# Side chain replacements in a minibinder for an Opitutae rhodanese domain protein

Target, a rhodanese domain-containing protein from Opitutae: MSVWLQIAAGLALAYGLWRMFRLLRPGIAPEVAARDAAAGTAVIIDVREPAEWAAGVAAPAVLLPLSDLRGARREWGPFLAAHRGRRLLLYCAVGGRSGLAASLLRREGWVAENLGSFPRWQAAGLPVRRP

Starting binder, 80 residues: DEIDLLFEINMAIIALMEKMLAEFAKEFGDDPEVRPEIITYYKLFLLHIKLVKINYKILRRIYRKRRKYRKRRKYRKRRK

Structure prediction before any mutation:
Amino acid sequence: MSVWLQIAAGLALAYGLWRMFRLLRPGIAPEVAARDAAAGTAVIIDVREPAEWAAGVAAPAVLLPLSDLRGARREWGPFLAAHRGRRLLLYCAVGGRSGLAASLLRREGWVAENLGSFPRWQAAGLPVRRP
Amino acid sequence: DEIDLLFEINMAIIALMEKMLAEFAKEFGDDPEVRPEIITYYKLFLLHIKLVKINYKILRRIYRKRRKYRKRRKYRKRRK
């Protein structure tokens, strides 16, 4: 195989990995997310599973698991119908699930951003609640 | 030489990919929704390294063969 084809293949793999990195990294600061949610221009969504909520959730968060988004959308469906035109700001435990969820929603025409991890929200000193 | 330069370029690209993949795995490796993607990239990365190294060995063998042939032709011409 041509050495030039190997170089091209390596660059393509590096580009794919870089692109995935970009999709999964947080795109908005927690303080900005809280401000926008308080202003009513965005909705903060916790995409973790219910078992993860016991230790707390972001106070303004709507609780909508990723498993439902990828499944029957029993909770996500009515939510999306009621919130057309609103920016969706998603977080989870680490930031990976919320990045995937944001990417999926963007492909469906939503303005969705990855807020990152719940610890990031906590470290910013932002309000939490127990659901 | 050109063979070694192109191999060094390929190895530099591989080193970049290794660093990026290691950082990606560190940050997201415990996320069950992201983990399959990381595993797929790791498998492609290992295959790519193997192919680059195999191709380099083949190219060095061809180069040594051609150099040996040219030496023998020079030696014969000098004996006339």

The site follows the target's largely hydrophobic N-terminal helix, from V3 to L24, and continues onto a patch formed by V94, G95, G96, R97 and L100, with R70 nearby. The binder meets it with two helices and their connecting loop. All structures and binding verdicts here come from computation, with no experiment behind them.

Each candidate is built from and compared with the parent sequence, the best design up to that point. Target residues are always labelled as such, and all others are the binder's.

## Candidate 1: F28Y + H48F + L51S

Predicted affinity is essentially unchanged. At the end of helix 1, Y28 hydrogen bonds to the backbone of target L24 but gives up contact with target F21 and G96. In helix 2, F48 keeps most of the histidine's contacts, and S51 adds a hydrogen bond to target Q6. Gains and losses may cancel, and the parent sequence stays.

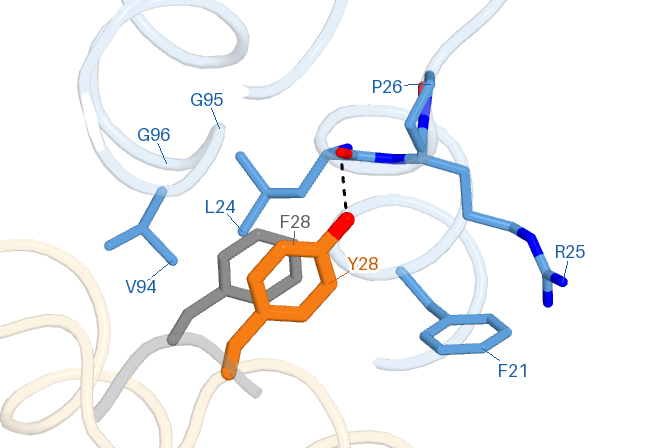
F28Y near target F21, L24 and G96, with the old side chain gray, the new one orange and target residues blue. The close-ups each come from a single predicted structure, whose polar contacts are dashed; the description keeps to bonds found in a majority of the models.

## Candidate 2: L6I + V52S + L59I

The calculation disfavors this candidate and yields no reliable pose. In the parent sequence, L6 rests against target V3 and W4, V52 meets target Q6, and L59 only grazes target V3. Altered branching at 6 or lost nonpolar surface at 52 could loosen this end of the interface.

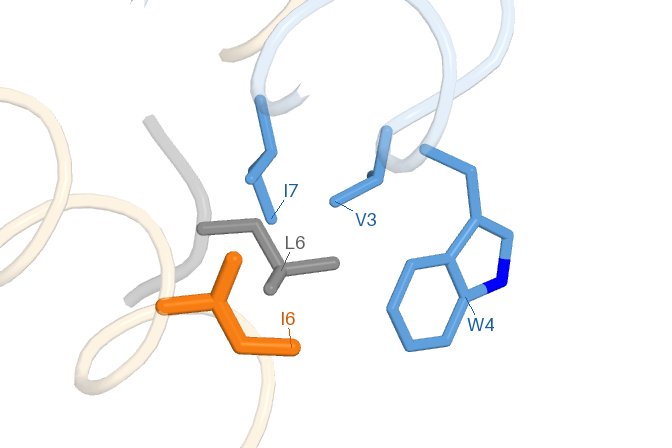
L6I beside target V3, W4 and I7.

## Candidate 3: M17A + F28Y + H48Y

This combination is predicted to bind far more weakly, and its placement is uncertain. M17 and H48 both lie against target G10 and L13 in the parent sequence. Since F28Y was tolerated in candidate 1, suspicion falls on the shortened side chain at 17, the added hydroxyl at 48, or the two together.

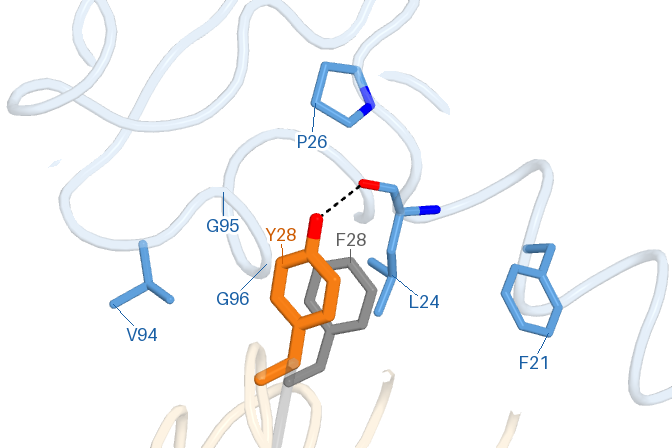
F28Y among target F21, L24, G95 and G96.

## Candidate 4: L21I + F45L

The calculation finds little to choose between this and the parent sequence, which is kept. I21 in helix 1 touches target L17 just as leucine did, and position 45 in helix 2 makes no consistent target contact with either side chain. Both swaps preserve hydrophobic character, which may explain the tolerance.

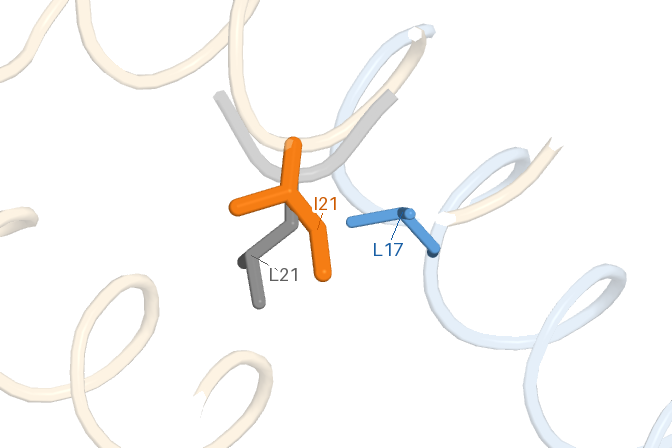
L21I next to target L17.

## Candidate 5: E23D + E33D + L44A

Predicted affinity is much lower, and no dependable pose emerges. All three replacements shorten a contacting side chain: E23 lies against target F21, E33 in the loop forms a salt bridge with target R70, and L44 meets target L13. Aspartate keeps the charge, so lost reach and nonpolar surface are plausible causes.

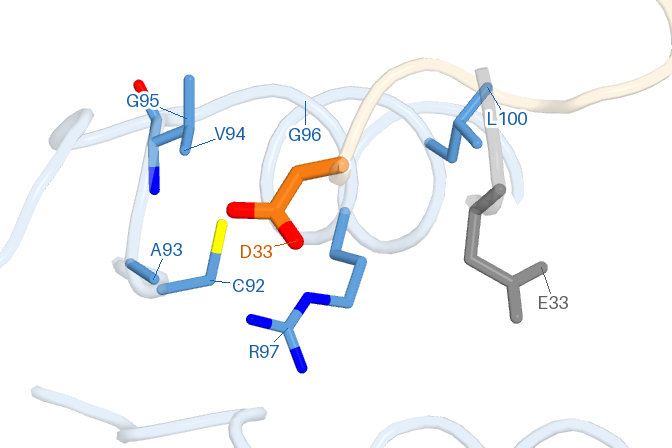
E33D laid onto the parent pose, near target V94, G96, R97 and L100.

## Candidate 6: I13F + F24W + E27L + Y41I

These replacements are predicted to destabilize the complex severely, leaving its geometry unresolved. I13 fits against target I7, G10 and L11, and F24 against target L17, M20, F21 and L24, so larger rings may crowd both spots. E27L also removes the charge that pairs with target R25, and Y41I the hydroxyl that can bond to target G16's backbone.

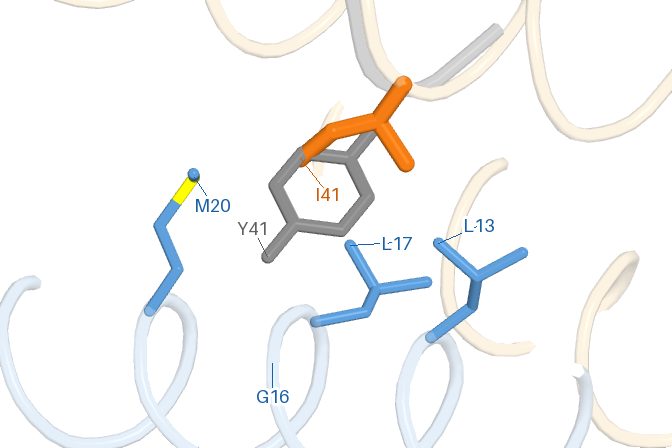
Y41I laid onto the parent pose, facing target L13, G16, L17 and M20.

## Candidate 7: L16F + M17S + E37M

The calculation strongly favors this candidate, which becomes the parent sequence. Position 37 in helix 2 previously held a charged glutamate against target M20, whereas methionine touches both target M20 and L100, a likely better match for these nonpolar side chains.

F16 makes no consistent target contact, and S17 only brushes target A14 and L17, giving up methionine's contacts. The gain comes despite losing the salt bridge from E27 to target R25, and it cannot be assigned to any single replacement.

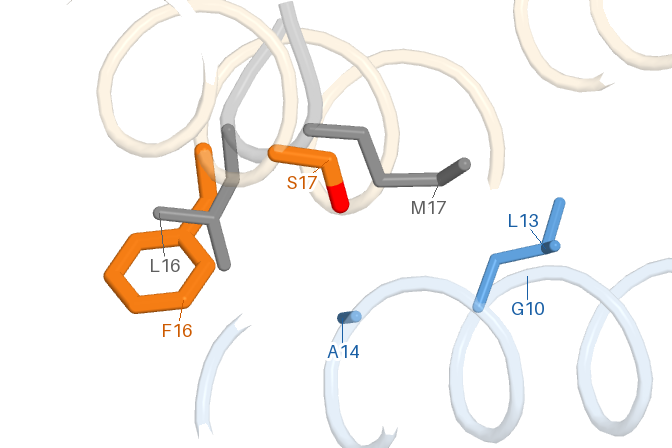
M17S and L16F near target G10, L13 and A14.

## Candidate 8: L6Y + D30Y

Predicted affinity is lower. Y6 reaches the same target V3 and W4 as leucine, while the loop's Y30 loses the aspartate's marginal contact with target V94. Elsewhere, N10 leaves target I7 and D31 loses some contact with target R97, but L44 gains target L13. These mixed shifts offer no clear explanation.

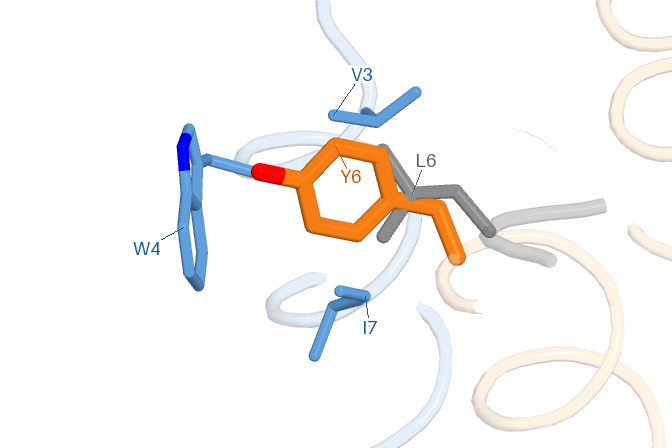
L6Y alongside target V3, W4 and I7.

## Candidate 9: M20Y + E27Y + D31K + L51F

Binding is predicted to be far weaker, with no trustworthy pose. D31 in the parent loop hydrogen bonds to the backbone of target G96 and R97. Lysine cannot accept those bonds and brings positive charge toward an arginine. The three new rings may also fit poorly, particularly where M20 sits among target A14, L17 and W18.

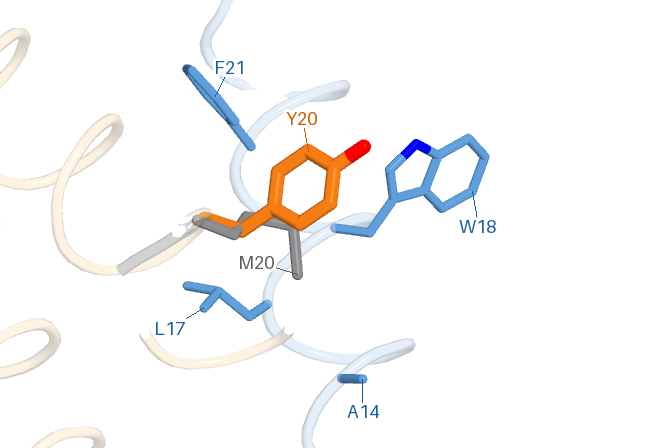
M20Y laid onto the parent pose, among target A14, L17, W18 and F21.

## Candidate 10: F28E + E33R

The pair is heavily disfavored by the calculation, which cannot place the binder with confidence. F28E puts a charge where a ring covered target F21, L24, G95 and G96. E33R reverses a charge beside target R70 and R97, probably turning attraction into repulsion. Either could account for the drop.

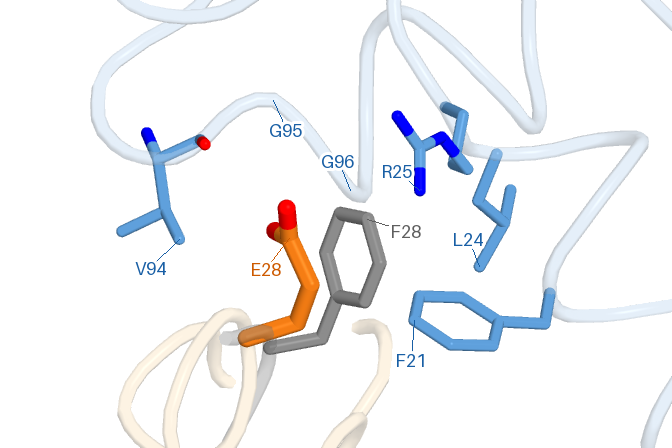
F28E laid onto the parent pose, near target F21, L24, G95 and G96.

## Candidate 11: E27F + Y41V + H48F

Predicted affinity falls sharply, and the pose is unreliable. H48F was tolerated in candidate 1, and E27 has only glancing contacts in this parent sequence. That makes Y41V the leading suspect, since valine can neither hydrogen bond to the backbone of target L13 nor match tyrosine's coverage of target L13 and L17.

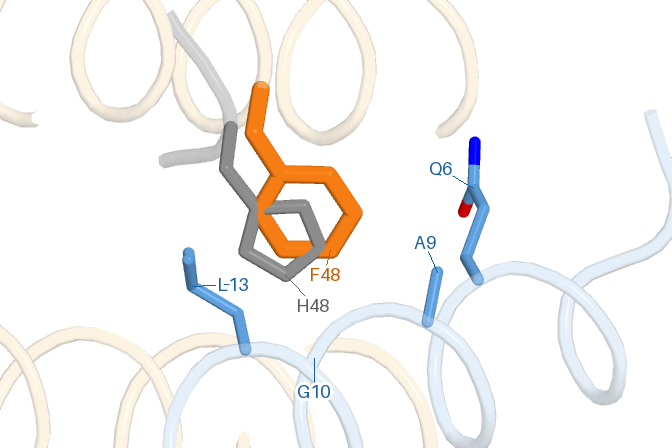
H48F facing target Q6, A9, G10 and L13.

## Candidate 12: Y41I + H48S + N55V

A large destabilization is predicted, again without a credible pose. Helix 2 loses the Y41 ring, the H48 ring that lies over target A9 and G10, and the N55 amide that hydrogen bonds to target Q6 and the backbone of target M1. Its hold on the target helix probably weakens in several places at once.

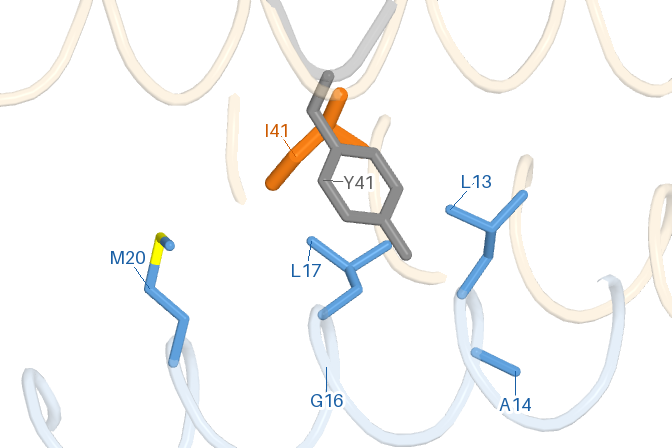
Y41I laid onto the parent pose, beside target L13, G16, L17 and M20.

## Candidate 13: L21I + F24M

This candidate is predicted to bind more tightly and takes over as the parent sequence. I21 still touches target L17. M24 keeps target M20 and F21 but lets go of target L17 and L24, while F16 now reaches target A14 and W18.

L21I was part of a neutral pair in candidate 4, so F24M is the likelier contributor, though it is not tested alone. A slimmer side chain may let helix 1 settle better.

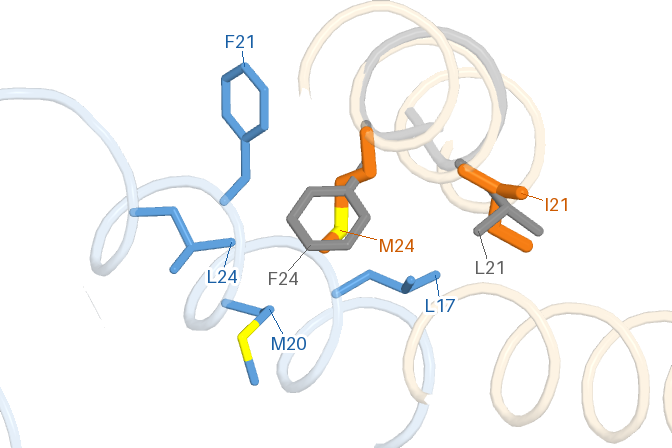
F24M and L21I against target L17, M20, F21 and L24.

## Candidate 14: D31S + Y41Q

Predicted affinity is far lower. S31 makes no consistent target contact, whereas aspartate bonded to the backbone of target G96 and R97 and, in this parent sequence, formed a salt bridge with target R97. Q41 touches target L17 and M20 but leaves target L13 and G16. Both the loop's anchor and the ring's coverage are lost, and either may matter.

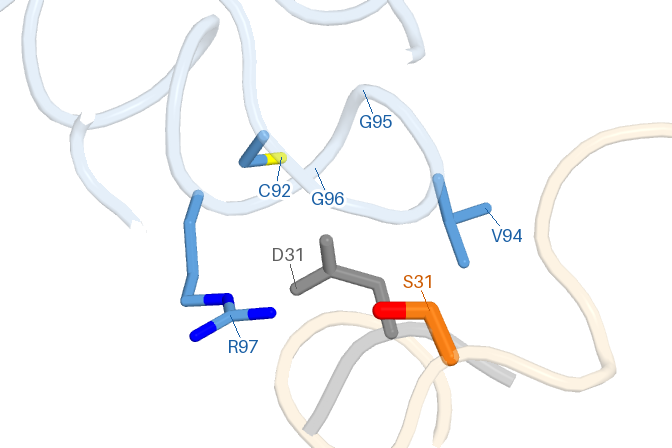
D31S near target V94, G95, G96 and R97.

## Candidate 15: I13M + D31K

The calculation comes out strongly against this pair. M13 keeps target G10 and L11 and adds target I7, though I9 loses that contact. K31 touches only target V94, with the backbone hydrogen bonds and salt bridge gone, and F28 comes away from target G95 and G96. The charge reversal looks like the main cause.

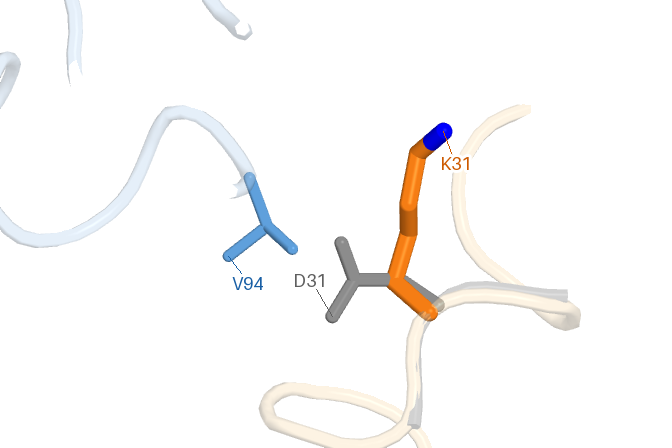
D31K beside target V94, with the old binder laid onto the new pose.

## Candidate 16: L6A + E27K + F28A + V52I

Much weaker binding is predicted. A6 keeps target V3 but loses target W4, and A28 merely grazes target V94 where a ring bridged the target's helix and glycine patch. K27 breaks the salt bridge to target R25, which had returned in this parent sequence, and I52 hardly reaches target Q6. Lost hydrophobic coverage plausibly explains much of the decline.

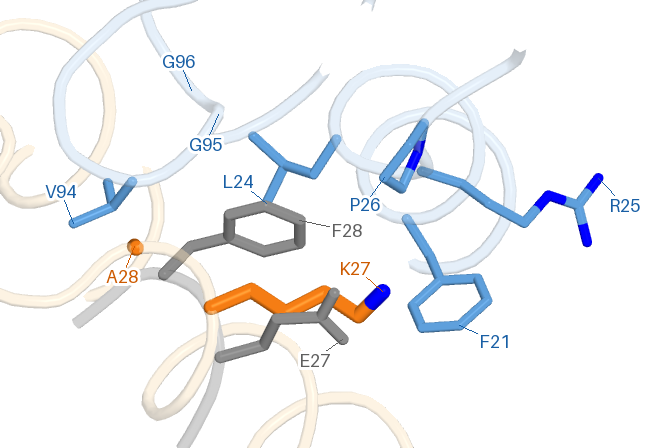
F28A and E27K near target F21, L24, R25 and V94.

## Candidate 17: M24L + F28Y + E33V + L51S

These replacements are predicted to stabilize the complex, and all pass into the parent sequence. L24 retains contact with target M20 and F21. Y28 hydrogen bonds to the backbone of target L24 and keeps target G95 and G96, though not target F21. S51 adds a hydrogen bond to target Q6.

V33 trades the salt bridge with target R70 for nonpolar contact with target L100, still touching target R97. F28Y and L51S brought no net gain in candidate 1, so the benefit may come from positions 24 and 33 or from the combination.

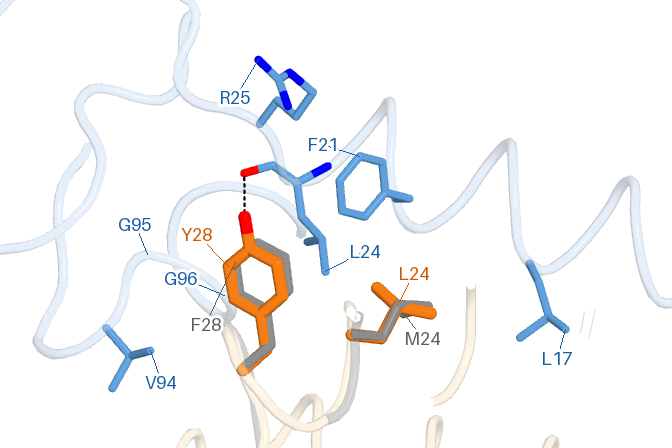
F28Y and M24L among target F21, L24, G95 and G96.

## Candidate 18: L6F + P32E + M37F

Predicted affinity drops steeply, so the parent sequence stands. F6 adds contact with target I7, but F37 loses target L100, and E32 lacks the proline's contact with target R97. D31 also loses its salt bridge to that arginine, suggesting that removing proline or enlarging position 37 unsettles the loop.

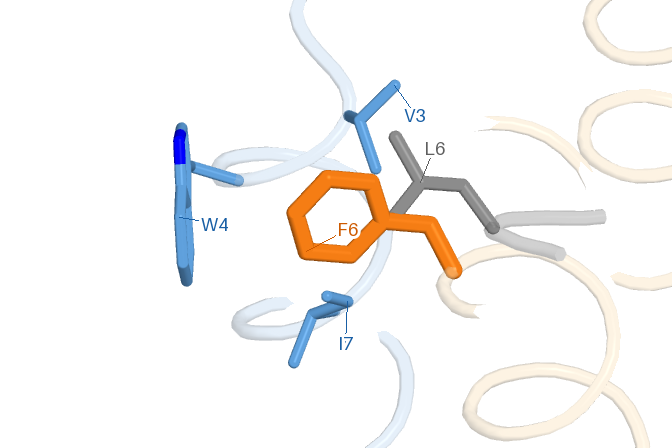
L6F against target V3, W4 and I7.

## The resulting design

Candidate 17 is the best overall: DEIDLLFEINMAIIAFSEKMIAELAKEYGDDPVVRPMIITYYKLFLLHIKSVKINYKILRRIYRKRRKYRKRRKYRKRRK

It carries L16F + M17S + L21I + F24L + F28Y + E33V + E37M + L51S relative to the start. Its predicted affinity is far higher, and its interface is modelled with confidence.

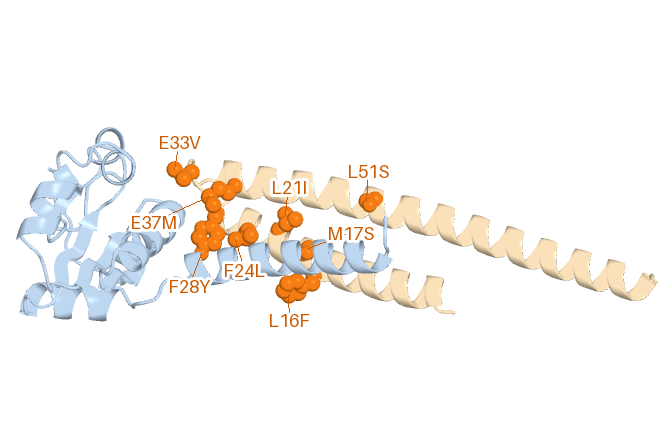
The final complex, with the target pale blue, the binder pale orange and side chains that differ from the start as orange spheres.

## What this target wants from a binder

Because replacements came in groups, preferences at single positions remain inferences. Along the target's N-terminal helix, the predictions favor a hydrophobic face: L6 against target V3 and W4, I13 over target G10 and L11, F16 by target A14 and W18, and methionine or leucine at 24 against target M20 and F21. On helix 2, they favor keeping Y41 across target L13, G16, L17 and M20, a ring such as histidine at 48, and polar S51 and N55 at target Q6.

At the second patch, the predictions favor an aromatic ring at 28 and aspartate at 31, which engages target R97 and the backbone at target G96. P32 lies against that arginine, while nonpolar V33 and M37 cover target L100. The salt bridges to target R25 and R70 appear dispensable.

The calculation disfavors every candidate that replaces L6, D31 or Y41. It also argues against positive charge at 31 or 33, a small or charged residue at 28, and bulky rings at 20 or 37.